Target, a bacterial DNA methylase: MISSDLNQVLYDAPEWCIALIASRLHLVWIATVCGKLKSDFRYSNTLGWNTFPVPKFTDEQLEALSASARRILKCRYSHYPKTIADLYDPNKMPDDLRAVHKENDDLLESMYIGRPFRNDTERLETLFKLYAAKIKTLETASKKKKA

Starting design, a three-helix minibinder of 76 residues: SERRREYIKEMKDEMDYIFKKGKKLKKNGKMSDKEWREFEELYNNFEDALKNGSSFEIVEKARVFVMAFLEILALR

Structure prediction before any mutation:
Amino acid sequence: MISSDLNQVLYDAPEWCIALIASRLHLVWIATVCGKLKSDFRYSNTLGWNTFPVPKFTDEQLEALSASARRILKCRYSHYPKTIADLYDPNKMPDDLRAVHKENDDLLESMYIGRPFRNDTERLETLFKLYAAKIKTLETASKKKKA
Amino acid sequence: SERRREYIKEMKDEMDYIFKKGKKLKKNGKMSDKEWREFEELYNNFEDALKNGSSFEIVEKARVFVMAFLEILALR
Repeated sequence: MISSDLNQVLYDAPEWCIALIASRLHLVWIATVCGKLKSDFRYSNTLGWNTFPVPKFTDEQLEALSASARRILKCRYSHYPKTIADLYDPNKMPDDLRAVHKENDDLLESMYIGRPFRNDTERLETLFKLYAAKIKTLETASKKKKA
Repeated sequence: SERRREYIKEMKDEMDYIFKKGKKLKKNGKMSDKEWREFEELYNNFEDALKNGSSFEIVEKARVFVMAFLEILALR
């Protein structure tokens, strides 16, 4: 059953995880790689959380991501009584909500390469490099534990 | 393909699990009527995307649905 892994991610997820899930980086990763990766690291958590490459964030970076998540939520609440479904409909999404999501993307992407990515190709190239490095590290650690 | 079918099934199973958890939160008084209606609408949008959407649309609807669930858990 998939539920135990999902419970751990969702119930232990700190506020900065909302900023990651809301990001275009996360969206393009999951849309591109789900069902395509062959490894012992299967998709088992919500939207491929276990495979999504993240750098080691400093405490300051985690606070900044948490603050960005709160700005997104505050912006959505300011559009009451519009529903979440209406706000995220591409044809109905308000400009200020688009702006706070872009700010969240710029913030997160700067933590990867020091600037916003130029396009989805650059996003994916960087994410695949980090993914490959993560897999190599996990394979080395697994061999040491078995030795 | 079969790999796409497995992915869709796994995604649906995970979203169904989240939906079940949301029902328990509603039953236990941890979710308002407004929050429940929006949560249910997002789940239905995900289900519609499974039937009619591209992979990108399926992931986007799932992402919005999960984001709403995390907000209920984290910001209460």

The site on the target was mostly helical, with nonpolar residues such as L10, I18, I21, L27, I84 and Y88 alongside charged ones such as R76. Loops contributed C34 to K36, T46 and Y80 to T83. Every structure and every effect on binding described here came from computation, and none from experiment.

Step 1 introduced E14→Y in the binder's first helix and K34→R and L42→F in its second. The starting design, the first incumbent, had no reliable pose, so the old residues had no assignable partners. Predicted affinity following these mutations turned out lower. The variant could not be placed reliably either, leaving the loss unexplained.

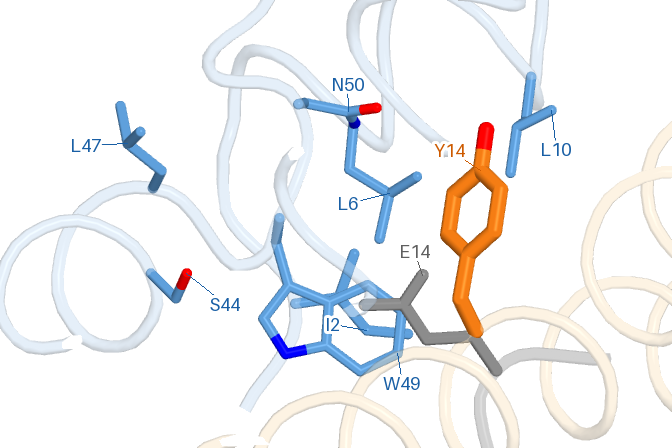
E14→Y near target L6, L10, L47 and W49, with the old side chain gray, the new one orange and target residues blue. Only one of the repeated predictions is pictured each time, with dashes for its possible hydrogen bonds; only those that persist from model to model count as bonds in the text.

Step 2 tried Y17→W in the first helix and E38→R in the second, again with no known contacts to begin from. The computed outcome, against the incumbent, was a loss. No dependable pose emerged to suggest why.

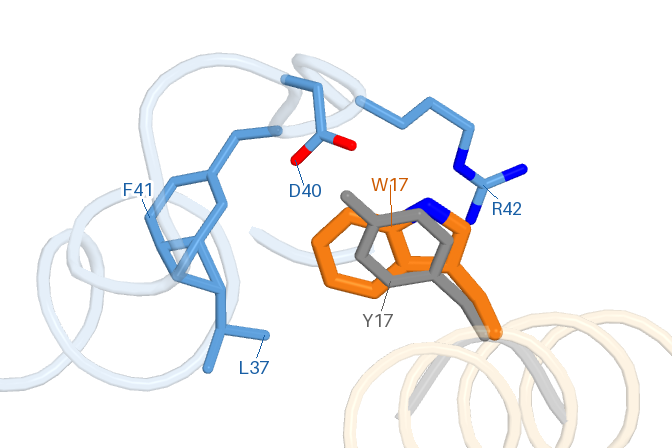
Y17→W near target L37, D40, F41 and R42, with the old binder laid onto the new pose.

Step 3 combined Y17→E with the third-helix mutations R63→Q and L73→K, all at positions without established partners. With these swapped in, the binder was predicted to bind much like the incumbent, which stayed. Q63 lay against target I21, K73 met target Y11 and hydrogen-bonded to its backbone, and E17 grazed target I2 and N7. These contacts brought no evident advantage.

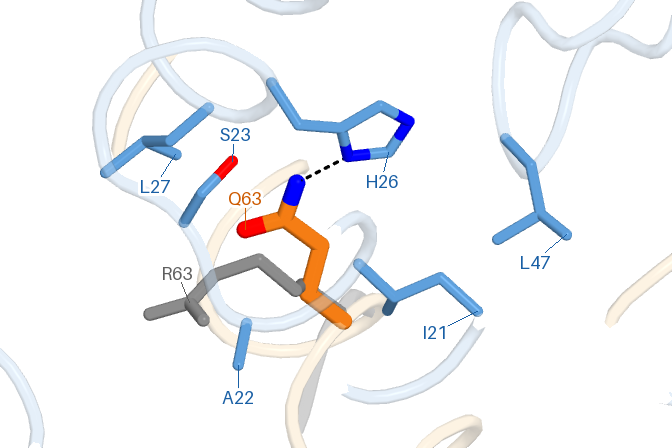
R63→Q beside target I21, A22, S23 and L27.

Step 4 made K34→R alone, replacing a second-helix lysine with no defined contacts. The variant was predicted to bind the target far better and became the incumbent. In a now well-defined pose, R34 rested on target Y80 and P81 and hydrogen-bonded to the backbone of P81 and K82. Arginine's flat guanidinium group offers more hydrogen-bond donors than lysine's amine, which probably suited this loop's carbonyls. The accompanying mutations in step 1 had apparently masked the benefit.

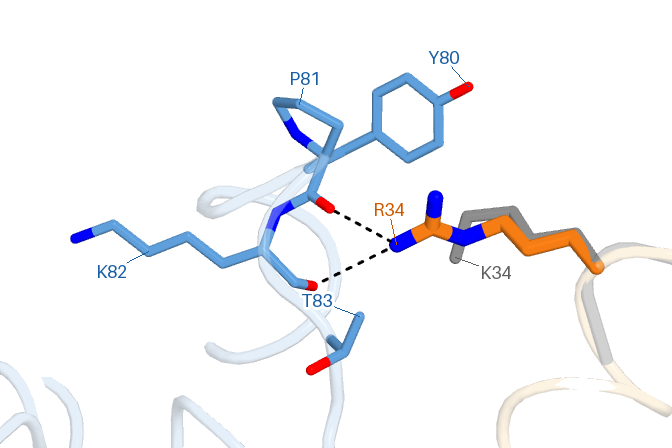
K34→R beside target Y80, P81, K82 and T83.

Step 5 introduced E14→P, S55→V and M67→F. E14 had hydrogen-bonded to target Y11 and T46 and touched N45. In the third helix, S55 had grazed target A31, and M67 had sat against target I21, A22 and Y88. Modelled affinity turned out far lower, and the pose became uncertain. Proline may have disrupted the first helix, or a rigid ring may have fitted poorly where methionine could flex.

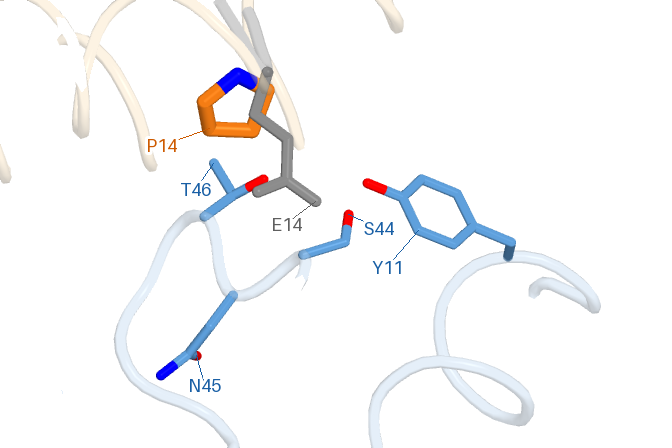
E14→P near target Y11, N45 and T46, with the variant laid onto the earlier design's pose.

Step 6 tried E14→M, M15→L and E41→T. Beside E14 and its hydrogen bonds, M15 had brushed target T46, while E41 in the second helix had rested on target A85. The predicted outcome relative to the incumbent was a large loss. No reliable pose remained. Methionine could not replace glutamate's hydrogen bonds, and threonine is a poorer helix former, but the cause was not isolated.

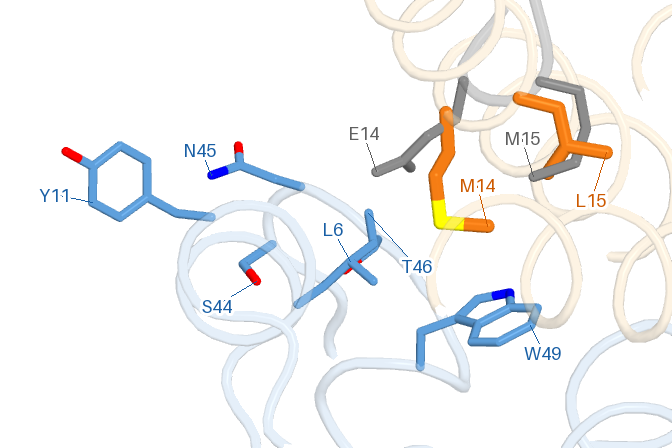
E14→M and M15→L near target Y11, N45, T46 and W49.

Step 7 paired Y7→W with S55→R. Y7, in the first helix, had lain against target C34 and G35, and S55 had just reached target A31. The binder ended up much weaker in the prediction. W7 kept only target C34, R55 still only grazed target A31, and binder V66 lost target L47. The extra bulk at either position may have shifted the binder.

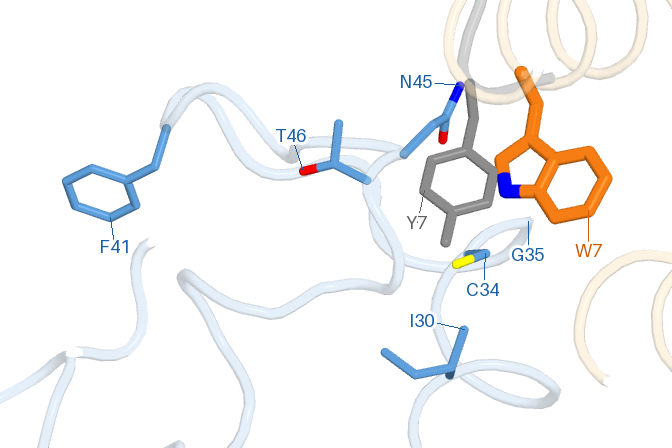
Y7→W near target I30, C34, G35 and F41.

Step 8 made K21→R in the first helix and F69→Y in the third, where neither old residue had a steady target partner. The variant was expected to bind worse. R21 reached target Y11 and Y69 skimmed target L10, while binder R3 lost target K38. The new hydroxyl may have been unwelcome beside a leucine, although this pair could not show that.

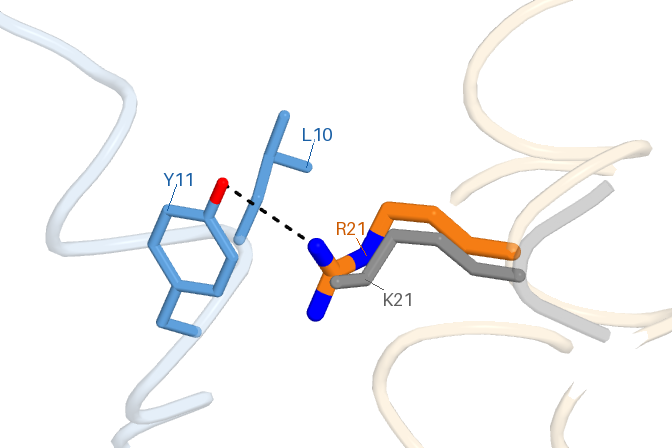
K21→R beside target L10 and Y11.

Step 9 introduced M11→Q in the first helix and V59→A in the third. M11 had brushed target T46, and V59 had pressed against target L27 and I30. Predicted affinity turned out higher, and both mutations were carried forward. Q11 hydrogen-bonded to target W49, and A59 sat against target I30 and A31. Binder E14 and V66 also gained target W49, and binder R3 moved from target K38 to K36, although Y7 lost target G35 and R34 its bond to target K82. The polar amide, the smaller alanine or both may have let the helices settle differently.

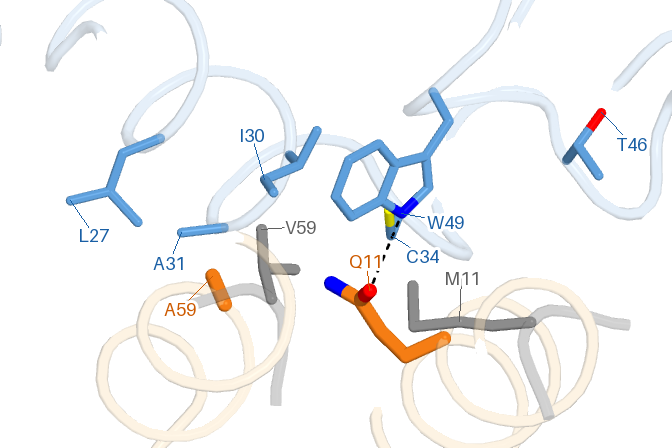
V59→A and M11→Q with target L27, I30, A31, T46 and W49.

Step 10 tried A74→I near the end of the third helix, where alanine had lightly touched target A13 and I18. The computed outcome was a wash, and the incumbent stayed. I74 made fuller contact, with target E15 and I18, but binder L70 lost target I21, so the changes plausibly cancelled.

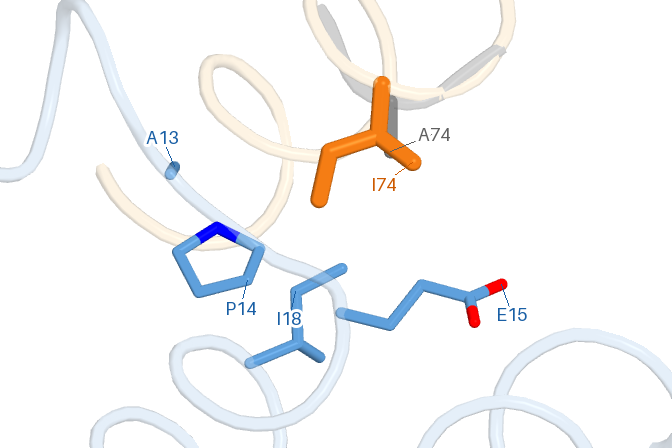
A74→I near target A13, P14, E15 and I18.

Step 11 made E71→K in the third helix. The glutamate had formed a salt bridge with target R76 and leaned on target L73. With lysine swapped in, the design ended up a far weaker predicted binder and could no longer be placed with confidence. Reversing the charge probably turned attraction to that arginine into repulsion.

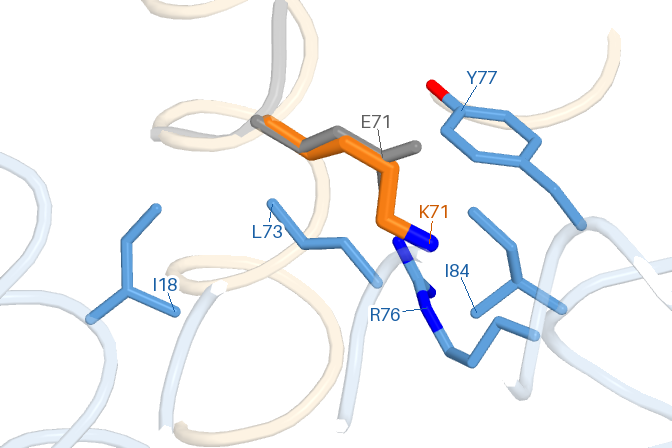
E71→K near target I18, L73 and R76, with the variant laid onto the earlier design's pose.

Step 12 combined R3→Y, E6→R and L70→V. Early in the first helix, R3 had touched target K36 and E6 had grazed target G35, while L70 in the third had covered target V9, I18 and I21. The variant was predicted to bind better and became the incumbent. Y3 kept target K36, R6 hydrogen-bonded to the backbone of target G35, V70 retained only target I21, and binder E71 gained target I18. Arginine's reach to a loop backbone may have helped, but the credit belonged to the set.

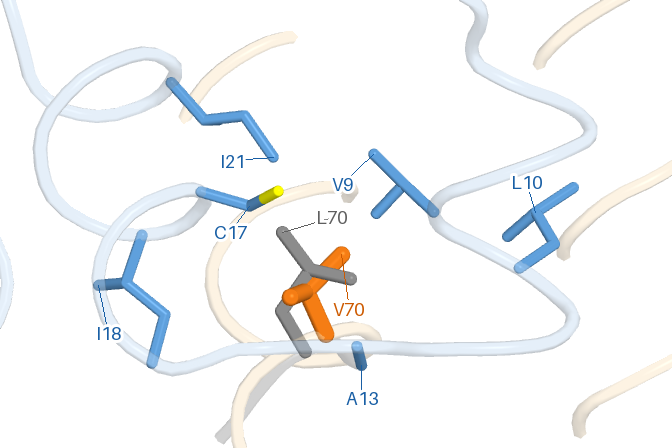
L70→V near target V9, L10, I18 and I21.

Step 13 tested F69→Y alone, with the phenylalanine now resting on target L10. Computed affinity turned out lower. Y69 kept the same partner, so contacts did not explain the loss. A cost for partly burying a hydroxyl would fit both this result and step 8.

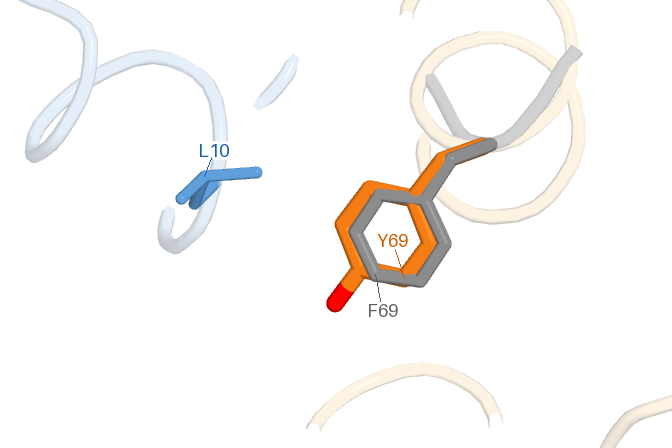
F69→Y beside target L10.

Step 14 paired I18→V with F69→Y. Binder I18, in the first helix, had just reached target L10, on which F69 rested. The predicted outcome against the incumbent was a large loss. Both new residues lay against target L10, but binder E71 lost target I18. Since F69→Y alone had cost less, valine seemed to add harm here, perhaps by loosening the packing between the binder's helices.

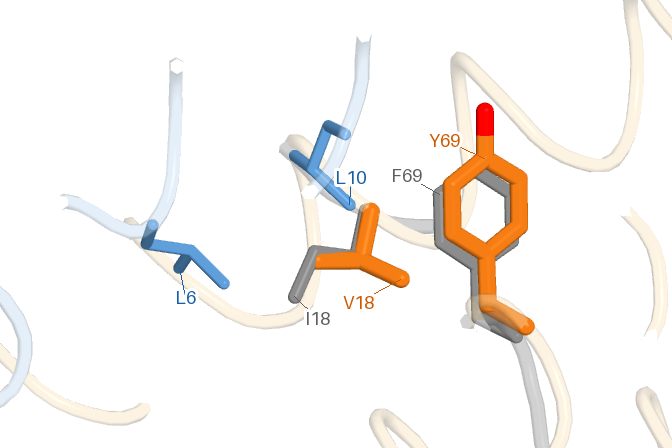
I18→V and F69→Y near target L6 and L10.

Step 15 introduced M67→L and V70→L. M67 had spanned target I21, A22 and Y88, and V70 had touched target I21. The binder ended up weaker in the model. L67 no longer reached target Y88, and L70 lay on target L10 and I18. Binder Y17 and K21 gained target N7 and Y11, respectively, but binder F56 and R63 lost target L27, and A59 lost target I30. Branched leucine may have lacked methionine's reach at position 67, unsettling the third helix.

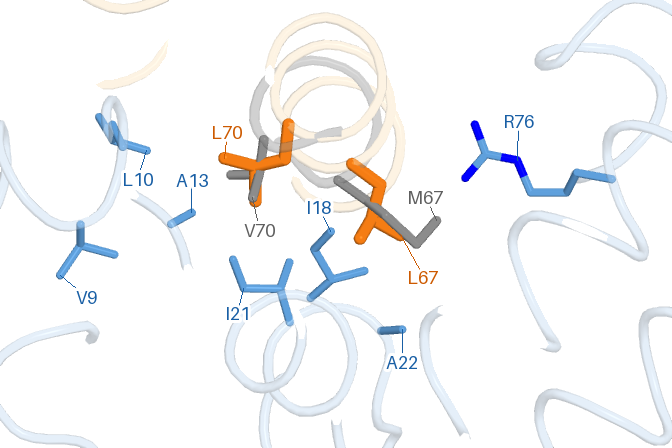
M67→L and V70→L near target L10, I18, I21 and A22.

Step 16 paired E14→V with V70→L. By now E14 simply rested on target T46, and V70 on target I21. The variant was expected to bind about equally and was not kept. V14 met target W49, and L70 covered target V9, L10, I18 and I21. Binder E10 gained a hydrogen bond to the backbone of target W49, as did Y17 to target N7, while R63 lost target L27 and E71 lost target I18. These trades seemed to balance, so E14 was replaceable in this setting. The result also cast suspicion on M67→L in step 15, without isolating it.

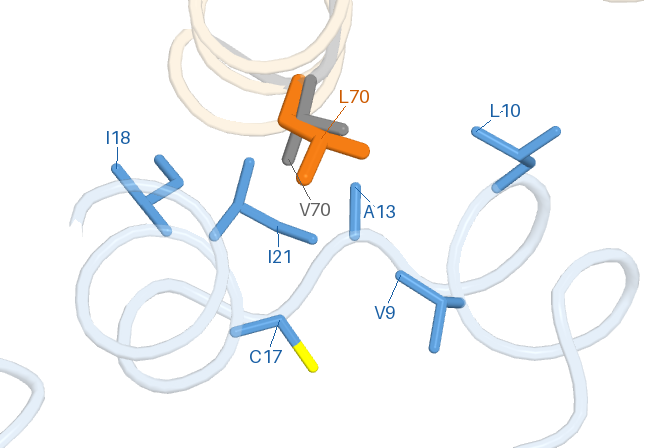
V70→L near target V9, L10, I18 and I21.

Step 17 made R34→T, R63→V and L75→A. R34 had held target Y80 and P81, R63 had lain across target I21 and L27 while bonding to the backbone of A22, and L75 had touched target L73. Predicted affinity turned out far lower, and no trustworthy pose survived. The shorter side chains probably could not reach those partners, though their separate costs remained unknown.

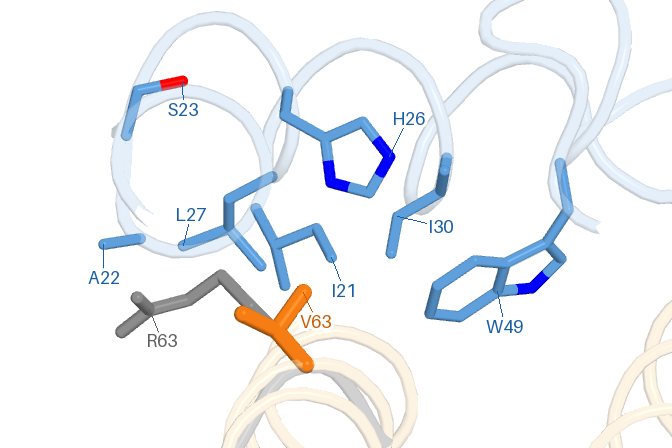
R63→V near target I21, A22 and L27, with the variant laid onto the earlier design's pose.

The best design overall was the incumbent from step 12: SEYRRRYIKEQKDEMDYIFKKGKKLKKNGKMSDREWREFEELYNNFEDALKNGSSFEIAEKARVFVMAFVEILALR

It carried R3→Y, E6→R, M11→Q, K34→R, V59→A and L70→V, had a confidently modelled interface, and was predicted to bind far better than the start.

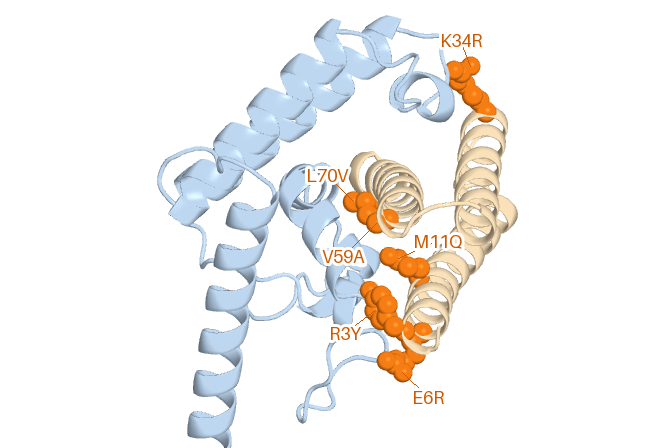
The whole final complex, with the target pale blue, the binder pale orange and side chains that differ from the start as orange spheres.

The predictions most clearly favored arginine at binder position 34, against the target loop at Y80 and P81, and glutamate at 71, opposite target R76. The third helix supplied much of the nonpolar contact: F56 and A59 around target A31, R63, V66, M67 and V70 around target I21, and F69 on target L10. Less certain, because they came from combined mutations, were preferences for long side chains at 63 and 67, a small one at 59, glutamine at 11 (finally resting on target C34), and a hydrogen-bond donor at 6 facing target G35. The predictions argued against a positive charge at 71 and tyrosine at 69, especially with valine at 18. More tentatively, they disfavored proline in the first helix, extra bulk at 7 or 55, and shortening the arginines that reached the target's backbone.